# Mutating a nanobody against lipid A deacylase

The target was lipid A deacylase from Pseudomonadaceae. Its modelled binding site consisted of several loops and the adjoining strands, a surface rich in asparagine, serine and threonine, with a few aromatic and charged residues. Nothing here was measured: every structure and outcome was a computed prediction.

Target sequence: MKTISTVITAILLTIPTIPLAQDYSTSSKEISNNTTYHLNAGVAVGATDAGDMTYRFAIAAPWNVNWLNSTVGYVSGYWDFGYTYWEGGDAAAGNHSLAVAPVFTYNFNTNSQIKPYIEVAIGVAAFSRTRVSNKKLGSAFNFEDRLGLGITFLERQKLGVRVMHYSNGGIKKPNQGVNNYSLFYSYAF

Starting nanobody: QVQLQESGGGLVQAGGSLRLSCAASGSDYNYVIMGWYRQAPGKQRELVAAITSDGSTNYANSVKGRFTISRDNAANTVYLQMNSLKPEDTAVYYCNVTVQESNSYRRGYWGQGTQVTVSS

Modelled complex:
Amino acid sequence: MKTISTVITAILLTIPTIPLAQDYSTSSKEISNNTTYHLNAGVAVGATDAGDMTYRFAIAAPWNVNWLNSTVGYVSGYWDFGYTYWEGGDAAAGNHSLAVAPVFTYNFNTNSQIKPYIEVAIGVAAFSRTRVSNKKLGSAFNFEDRLGLGITFLERQKLGVRVMHYSNGGIKKPNQGVNNYSLFYSYAF
Amino acid sequence: QVQLQESGGGLVQAGGSLRLSCAASGSDYNYVIMGWYRQAPGKQRELVAAITSDGSTNYANSVKGRFTISRDNAANTVYLQMNSLKPEDTAVYYCNVTVQESNSYRRGYWGQGTQVTVSS
């Protein structure tokens, strides 16, 4: 057996160290005490129960509300509009979904610069095929259920984990449902 | 940024009263929570009272019925009326405010602290 003398192109990823902290002191002379961000753009990488990869791109529109204010936390939310590519497996080609959901958040008031939150949602999704991963959905139309945990940091950034469940709610058979477990990142504009 | 100006501390006899005030400045800030913490020598800083912009309050058990928090939203000023003071209330009292800096991010600010001393 010959040694793999593969040209491992030493891709010296001389990643230029991009400072993650931006200098706010020079970009504007006007101090805004309350900034409104109108959109979040996000990406997520995940997997199904069968281990098939998922890739999500999403735009979110915050509701800009604060309900149930207390010293512990408050309720807010956003509209989420997401596209997901579902990796094909041995038995199925890749799949695509579009989803929209009202997402409710509970945001914790902490004395830290890291602001934890939880999120829940029930939304709707349309799949291009009724088979995804190793599951038969029975319908292009599915509900999208979400439970997530995240943090807001550096004012504009969110990082977290989600579990999402898709099923047609028994409208059609089969209704095996599919889960997607993901890590997400988003940025506010 | 936010500037906090505390006043009203001092020396008082047990059973007496003091009123603390803390004015927050910084135009166009949304002060969603304002309140008071205290720290006695050798102890950790503890919440005394806090009030949200819509008037919800939270008090430490040790001060319920004796202390009253209020705020003037037009003046961005929080007040702590401290009645029936006890020597155990002796501490440095810190103003704390929480600002809604963006539609998804809140930041806290601390005052310098004011000494309250209750003599027996």

Residues are numbered sequentially along each chain, without an antibody scheme. In the starting model, CDR1 touched target N33 and CDR2 met target S70 and T71. CDR3 made most of the contacts, spanning target T35 to Y37 and reaching Y74, K115 and E155. Each trial was made from the best design so far, called the parent.

## Trial 1: Y to F at position 29, R to V at position 106

The binder with these two mutations was predicted to underperform the parent by a wide margin, and could not be placed reliably on the target. Binder Y29 in CDR1 had only grazed target N33. R106 in CDR3 had hydrogen-bonded to target N69 and N109 and lain against Y74. Valine lacks that reach and those hydrogen-bond donors, making it the likelier cause, although this trial did not separate the two.

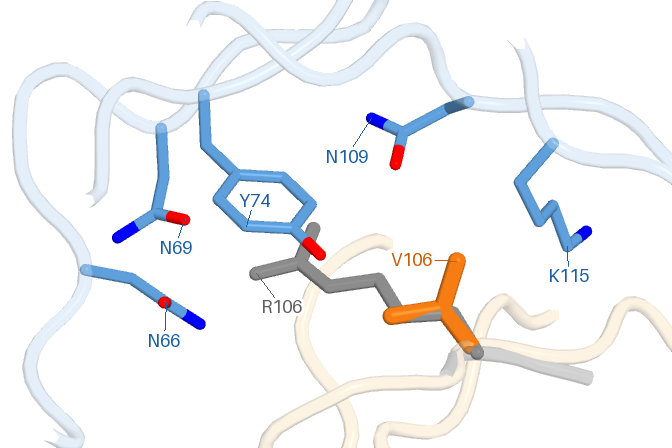
R to V at position 106, with the old side chain gray, the new one orange, and target N66, N69, Y74, N109 and K115 blue. Here and below, any dashes link polar atoms that lie close in one sampled model; the description keeps to bonds found in a majority of the models.

## Trial 2: E to K at position 101

When the binder carried E to K at position 101, its predicted affinity rose. This CDR3 glutamate had sat near target E155, like charge against like. Lysine rested against E155, plausibly relieving the repulsion. The binder also shifted: backbone pairing at position 101 moved from target T35 to T36, binder N103 lost its pairing with T35, and binder Q100 gained hydrogen bonds to target T35 and Y74. This design became the parent.

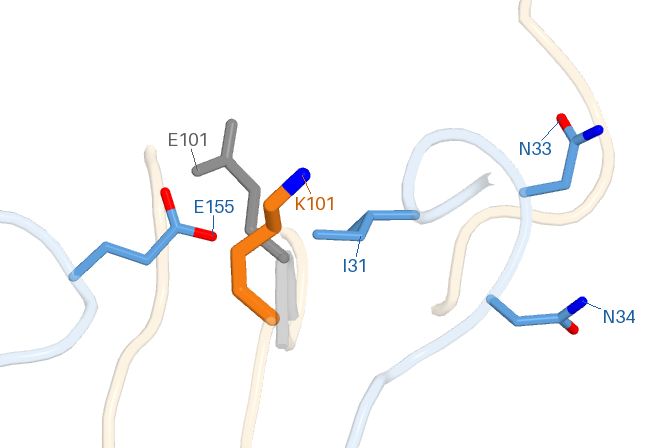
E to K at position 101, with target I31, N33, N34 and E155.

## Trial 3: D to L at position 54

When D to L at position 54 was introduced, modelled binding was essentially unchanged. The CDR2 aspartate had only brushed target N69, whereas leucine lay against E30 and N69. These polar partners probably offered a hydrophobic side chain little reward. The parent was retained.

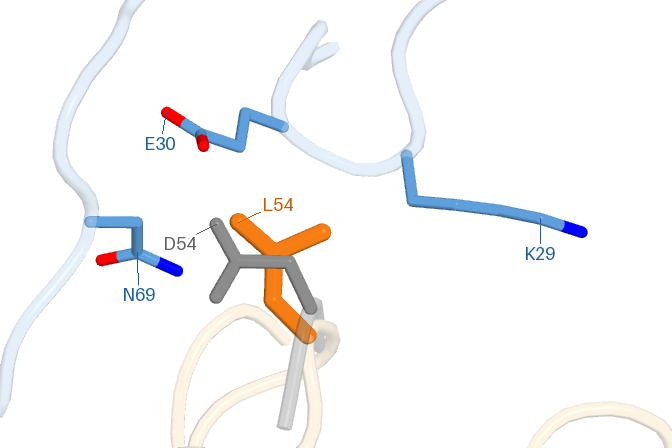
D to L at position 54, with target K29, E30 and N69.

## Trial 4: R to L at position 106

Relative to the parent, R to L at position 106 greatly weakened the predicted association, leaving no dependable model of the complex. This time the arginine was changed alone. Leucine could in principle cover target Y74, but its side chain cannot hydrogen-bond to N69 or N109, suggesting that this site needed arginine's long reach and polar tip.

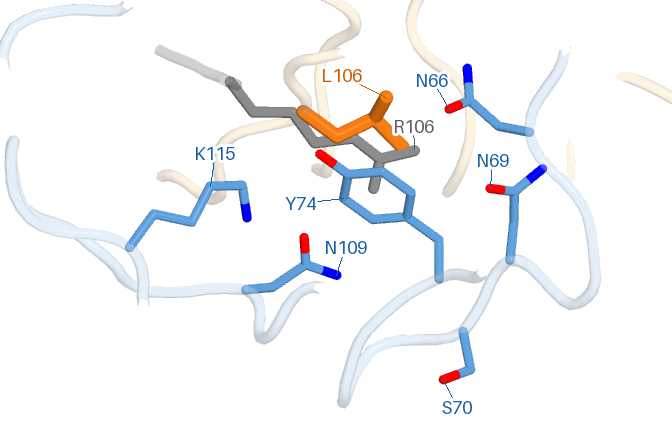
R to L at position 106, with target N69, Y74, N109 and K115.

## Trial 5: N to L at position 30

Computed affinity decreased following N to L at position 30. The CDR1 asparagine had lightly touched target T35 and N66, while leucine sat loosely by E30, I31 and S32. The binder shifted, gaining contact with target T71 and N109, but its Q100 lost the hydrogen bonds to target T35 and Y74. That exchange appeared unfavorable, and the mutation was dropped.

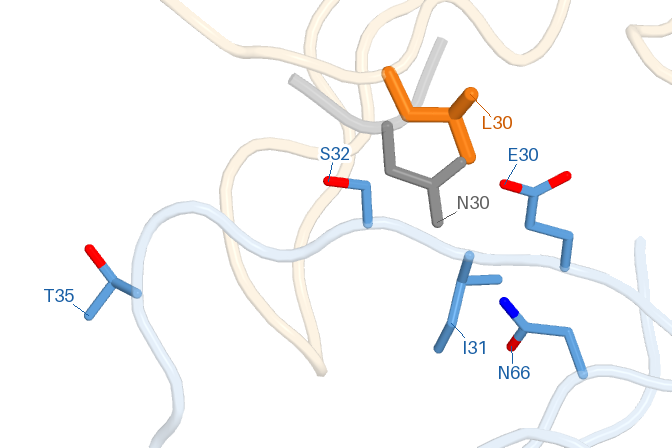
N to L at position 30, with target E30, I31, S32, T35 and N66.

## Trial 6: I to V at position 33, K to I at 101, N to S at 103, S to D at 104

The binder with these four mutations was predicted to fall short of the parent. In CDR1, V33 remained as peripheral as isoleucine had been. In CDR3, I101 lost the backbone bonds to target T36, and S103 gave up hydrogen bonds to target Y74 and G77. Binder D104 gained a salt bridge to target K158, apparently too little to compensate. No single mutation could be blamed.

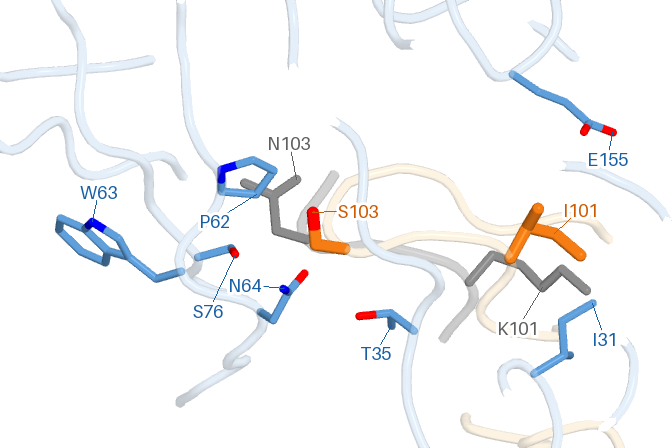
N to S at position 103 and K to I at position 101, with target T35, P62, N64 and E155.

## Trial 7: S to I at position 56, N to D at position 58

With this CDR2 pair, the binder's expected affinity rose. Local contacts did not explain why: I56 skimmed target N69 as serine had, and D58 kept asparagine's hydrogen bond and packing with target T71. Elsewhere, binder N30 gained a hydrogen bond to target T35. Both mutations were carried forward.

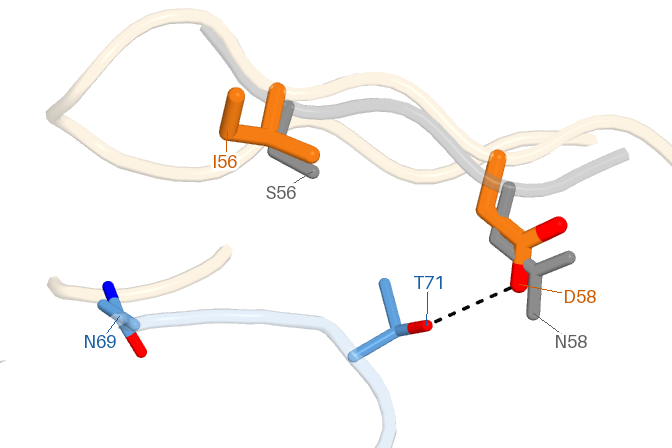
N to D at position 58 and S to I at position 56, with target N69 and T71.

## Trial 8: N to D at position 30

When N to D at position 30 was introduced, predicted binding was sharply weakened. The residue's hydrogen bond switched from target T35 to S32, the binder moved, and its Q100 again lost hold of target T35 and Y74. Since leucine had caused the same loss, asparagine here may have helped maintain the orientation that let Q100 engage.

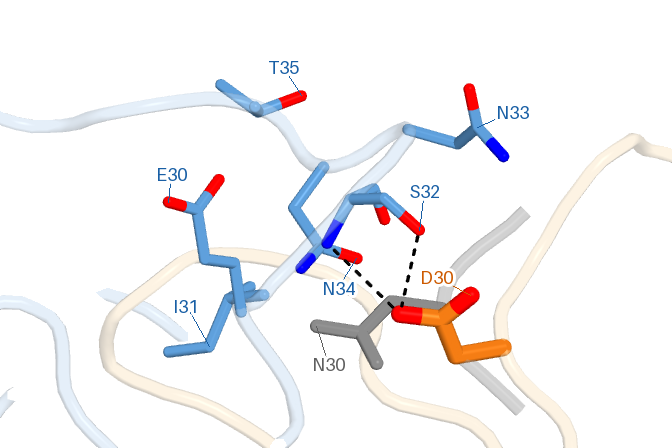
N to D at position 30, with target E30 through T35.

## Trial 9: S to N at position 104, Y to D at position 105

Relative to the parent, this CDR3 pair greatly weakened the modelled association. Binder N104 kept contact with target T152 and added a hydrogen bond to the E155 backbone. Binder Y105 had lain across target Q113, K115, T152, F153 and E155, bonding to the Q113 backbone. Aspartate replaced all this with a salt bridge to K115, while placing negative charge near E155, and the binder shifted. Lost aromatic coverage and charge repulsion were plausible causes, though neither mutation was tested alone.

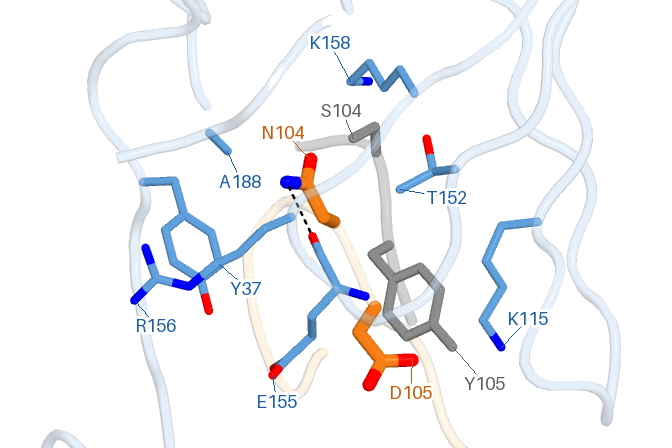
Y to D at position 105 and S to N at position 104, with target K115, T152, E155 and K158.

## Trial 10: D to Q at position 28, V to T at 32, N to L at 103, Y to K at 105

Predicted affinity decreased steeply following these mutations, and no trustworthy bound arrangement emerged. In the parent, CDR1 residues D28 and V32 had contacted target N34 and N69, respectively. Binder N103 had bonded to the target G77 backbone, which a leucine side chain cannot do, and lysine lacked the flat ring of binder Y105. Any of these changes could have contributed.

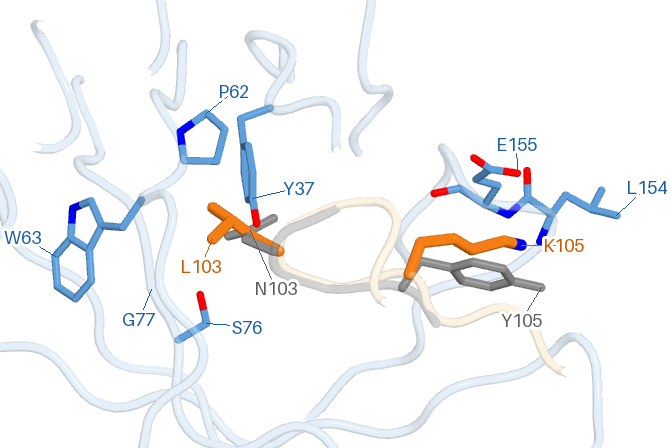
N to L at position 103 and Y to K at position 105, overlaid on the parent's pose, with target Y37, P62, G77 and E155.

## Trial 11: N to H at position 103

The binder with N to H at position 103 was predicted to underperform the parent. Histidine kept the contact with target P62 and the backbone bond to Y74, but traded Y37 packing and the G77 hydrogen bond for a bond to K158. Binder S104 gained a bond to target T152, while binder N30 lost its bond to T35. The larger ring may have suited this spot less well.

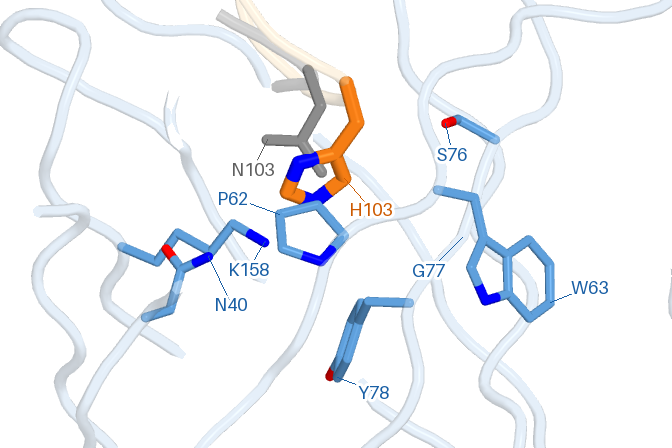
N to H at position 103, with target P62, S76, G77 and K158.

## Trial 12: T to N at position 52, R to L at position 106

Once the binder carried both mutations, its computed affinity fell steeply and its placement became uncertain. T52 in CDR2 had rested against target N69 and S70. Leucine at binder position 106 again removed the groups that bonded to target N69 and N109. It had been very damaging alone, so the effect of N52 could not be read.

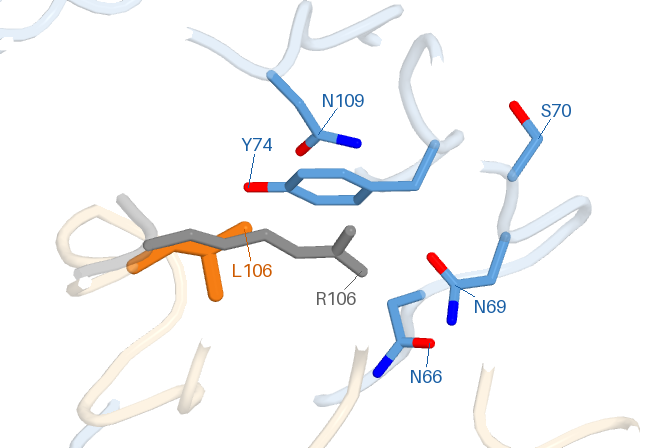
R to L at position 106, overlaid on the parent's pose, with target N69, S70, Y74 and N109.

## Trial 13: S to L at position 27, K to D at 101, S to A at 102, N to G at 103

When this set was introduced, predicted binding was severely weakened, with no convincing complex. Binder S27 had bonded to target N34 through its backbone, and binder S102 had made only glancing contacts. D101 probably restored the repulsion with target E155, while G103 removed the side chain that met target Y37, P62 and G77 and may have loosened CDR3. Their separate effects remained unknown.

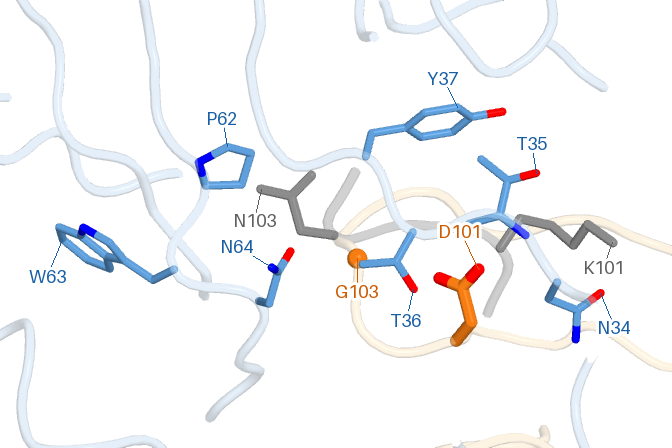
N to G at position 103 and K to D at position 101, with target T35, T36, Y37 and P62.

## Trial 14: D to N at position 28, Y to L at position 29

Relative to the parent, this CDR1 pair did not appreciably alter the predicted association. N28 exchanged packing against target N34 for a backbone hydrogen bond, and L29 settled against N34, which tyrosine had only grazed. Binder N30, Q100 and K101 lost hydrogen bonds to target T35 or T36, perhaps cancelling any gain. The pair was not kept.

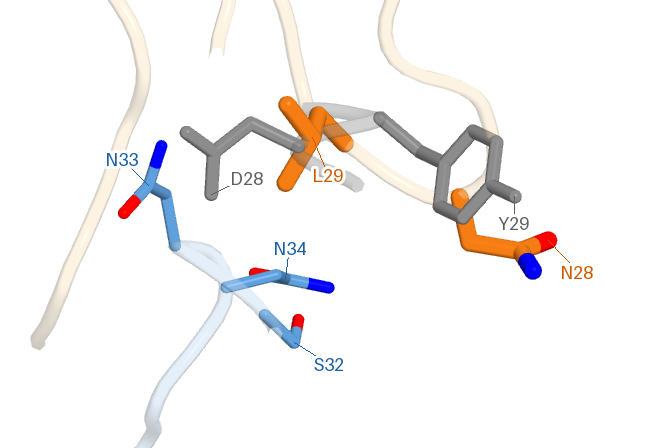
Y to L at position 29 and D to N at position 28, with target S32, N33 and N34.

## Trial 15: S to D at position 53, D to S at 54, T to K at 98, N to S at 103

Modelled affinity increased following these four mutations. In CDR2, D53 turned a faint contact with target N69 into a hydrogen bond, while S54 made no lasting contact. In CDR3, K98 hydrogen-bonded to target N111, which the shorter threonine had not engaged. Binder S103 kept only the backbone bond to target Y74.

Elsewhere, framework W110 met target N111, and binder S104 and R106 gained bonds to target T152 and N66, respectively, although some bonds to T35 and T36 disappeared. Better engagement of the target's asparagines plausibly outweighed the losses. All four mutations entered the parent, with credit belonging to the set.

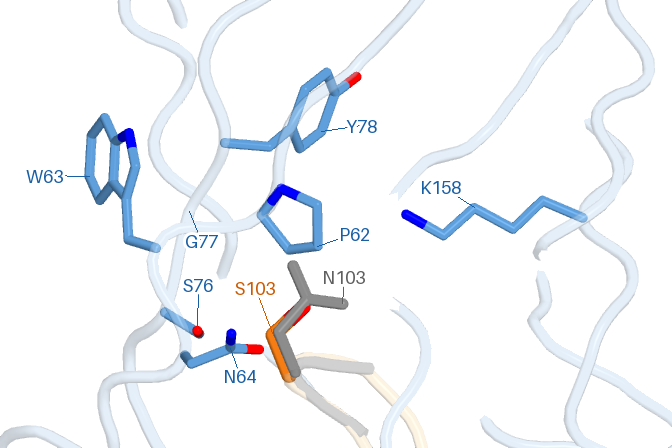
N to S at position 103, with target P62, N64, S76 and G77.

## Trial 16: D to M at position 58, N to D at 96, R to K at 106, R to I at 107

The binder with these mutations was predicted to fall far behind the parent, and had no reliable docked position. Binder D58 had lain against target T71, and binder N96 had skimmed target N111. Isoleucine could not preserve the salt bridge from binder R107 to target E155. K106 retained positive charge but lacked arginine's branched tip, which had bonded to target N66, N69 and N109. Charge alone may have been insufficient, though the accompanying mutations left that unproven.

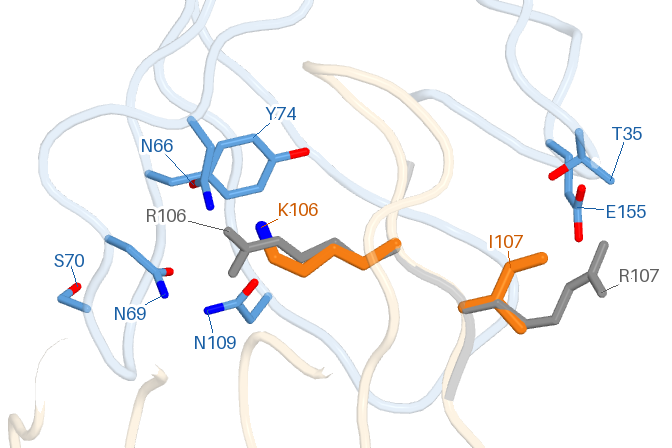
R to K at position 106 and R to I at position 107, overlaid on the parent's pose, with target N66, N69, Y74, N109 and E155.

## Trial 17: V to P at position 32

With V to P at position 32, the binder's expected affinity held steady. This CDR1 position kept its backbone hydrogen bond to target N69. Proline has no backbone NH, so the bond presumably used the carbonyl that both residues share. The parent kept its valine.

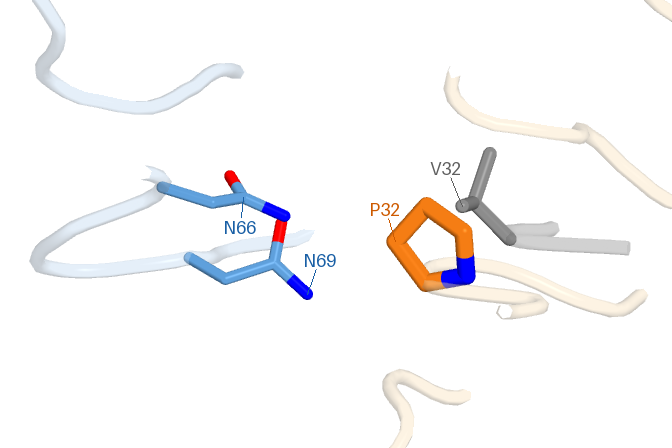
V to P at position 32, with target N66 and N69.

## The final design

The best design came from trial 15 and also carried the mutations of trials 2 and 7. It was predicted to bind far better than the starting nanobody, with a confidently modelled interface.

Final sequence: QVQLQESGGGLVQAGGSLRLSCAASGSDYNYVIMGWYRQAPGKQRELVAAITDSGITDYANSVKGRFTISRDNAANTVYLQMNSLKPEDTAVYYCNVKVQKSSSYRRGYWGQGTQVTVSS

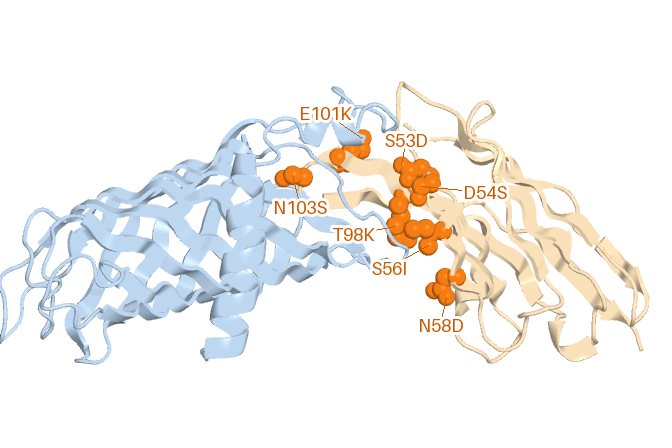
The final complex, with the target pale blue, the binder pale orange and side chains that differ from the start as orange spheres.

## What this target wanted from a binder

The predictions favored an interface carried by CDR3. The clearest requirement was arginine at binder position 106, bonding to target N66, N69 and N109 beside Y74. With less direct evidence, they favored an aromatic Y105 across the patch around target K115 and T152, a polar Q100 reaching target Y74, and positive residues at 101 and 107 on the side facing target E155. Position 103 accommodated asparagine or, alongside other mutations, serine.

Around that core, the models favored keeping binder N30 and offering hydrogen-bond partners to the target's loops, as D53 did for N69 and K98 and framework Y37 did for N111. Binder positions 28, 29, 32 and 54 tolerated some change. The predictions argued against replacing R106, placing acidic residues near target E155, enlarging position 103, or accepting an isolated salt bridge at the cost of broad packing and established hydrogen bonds.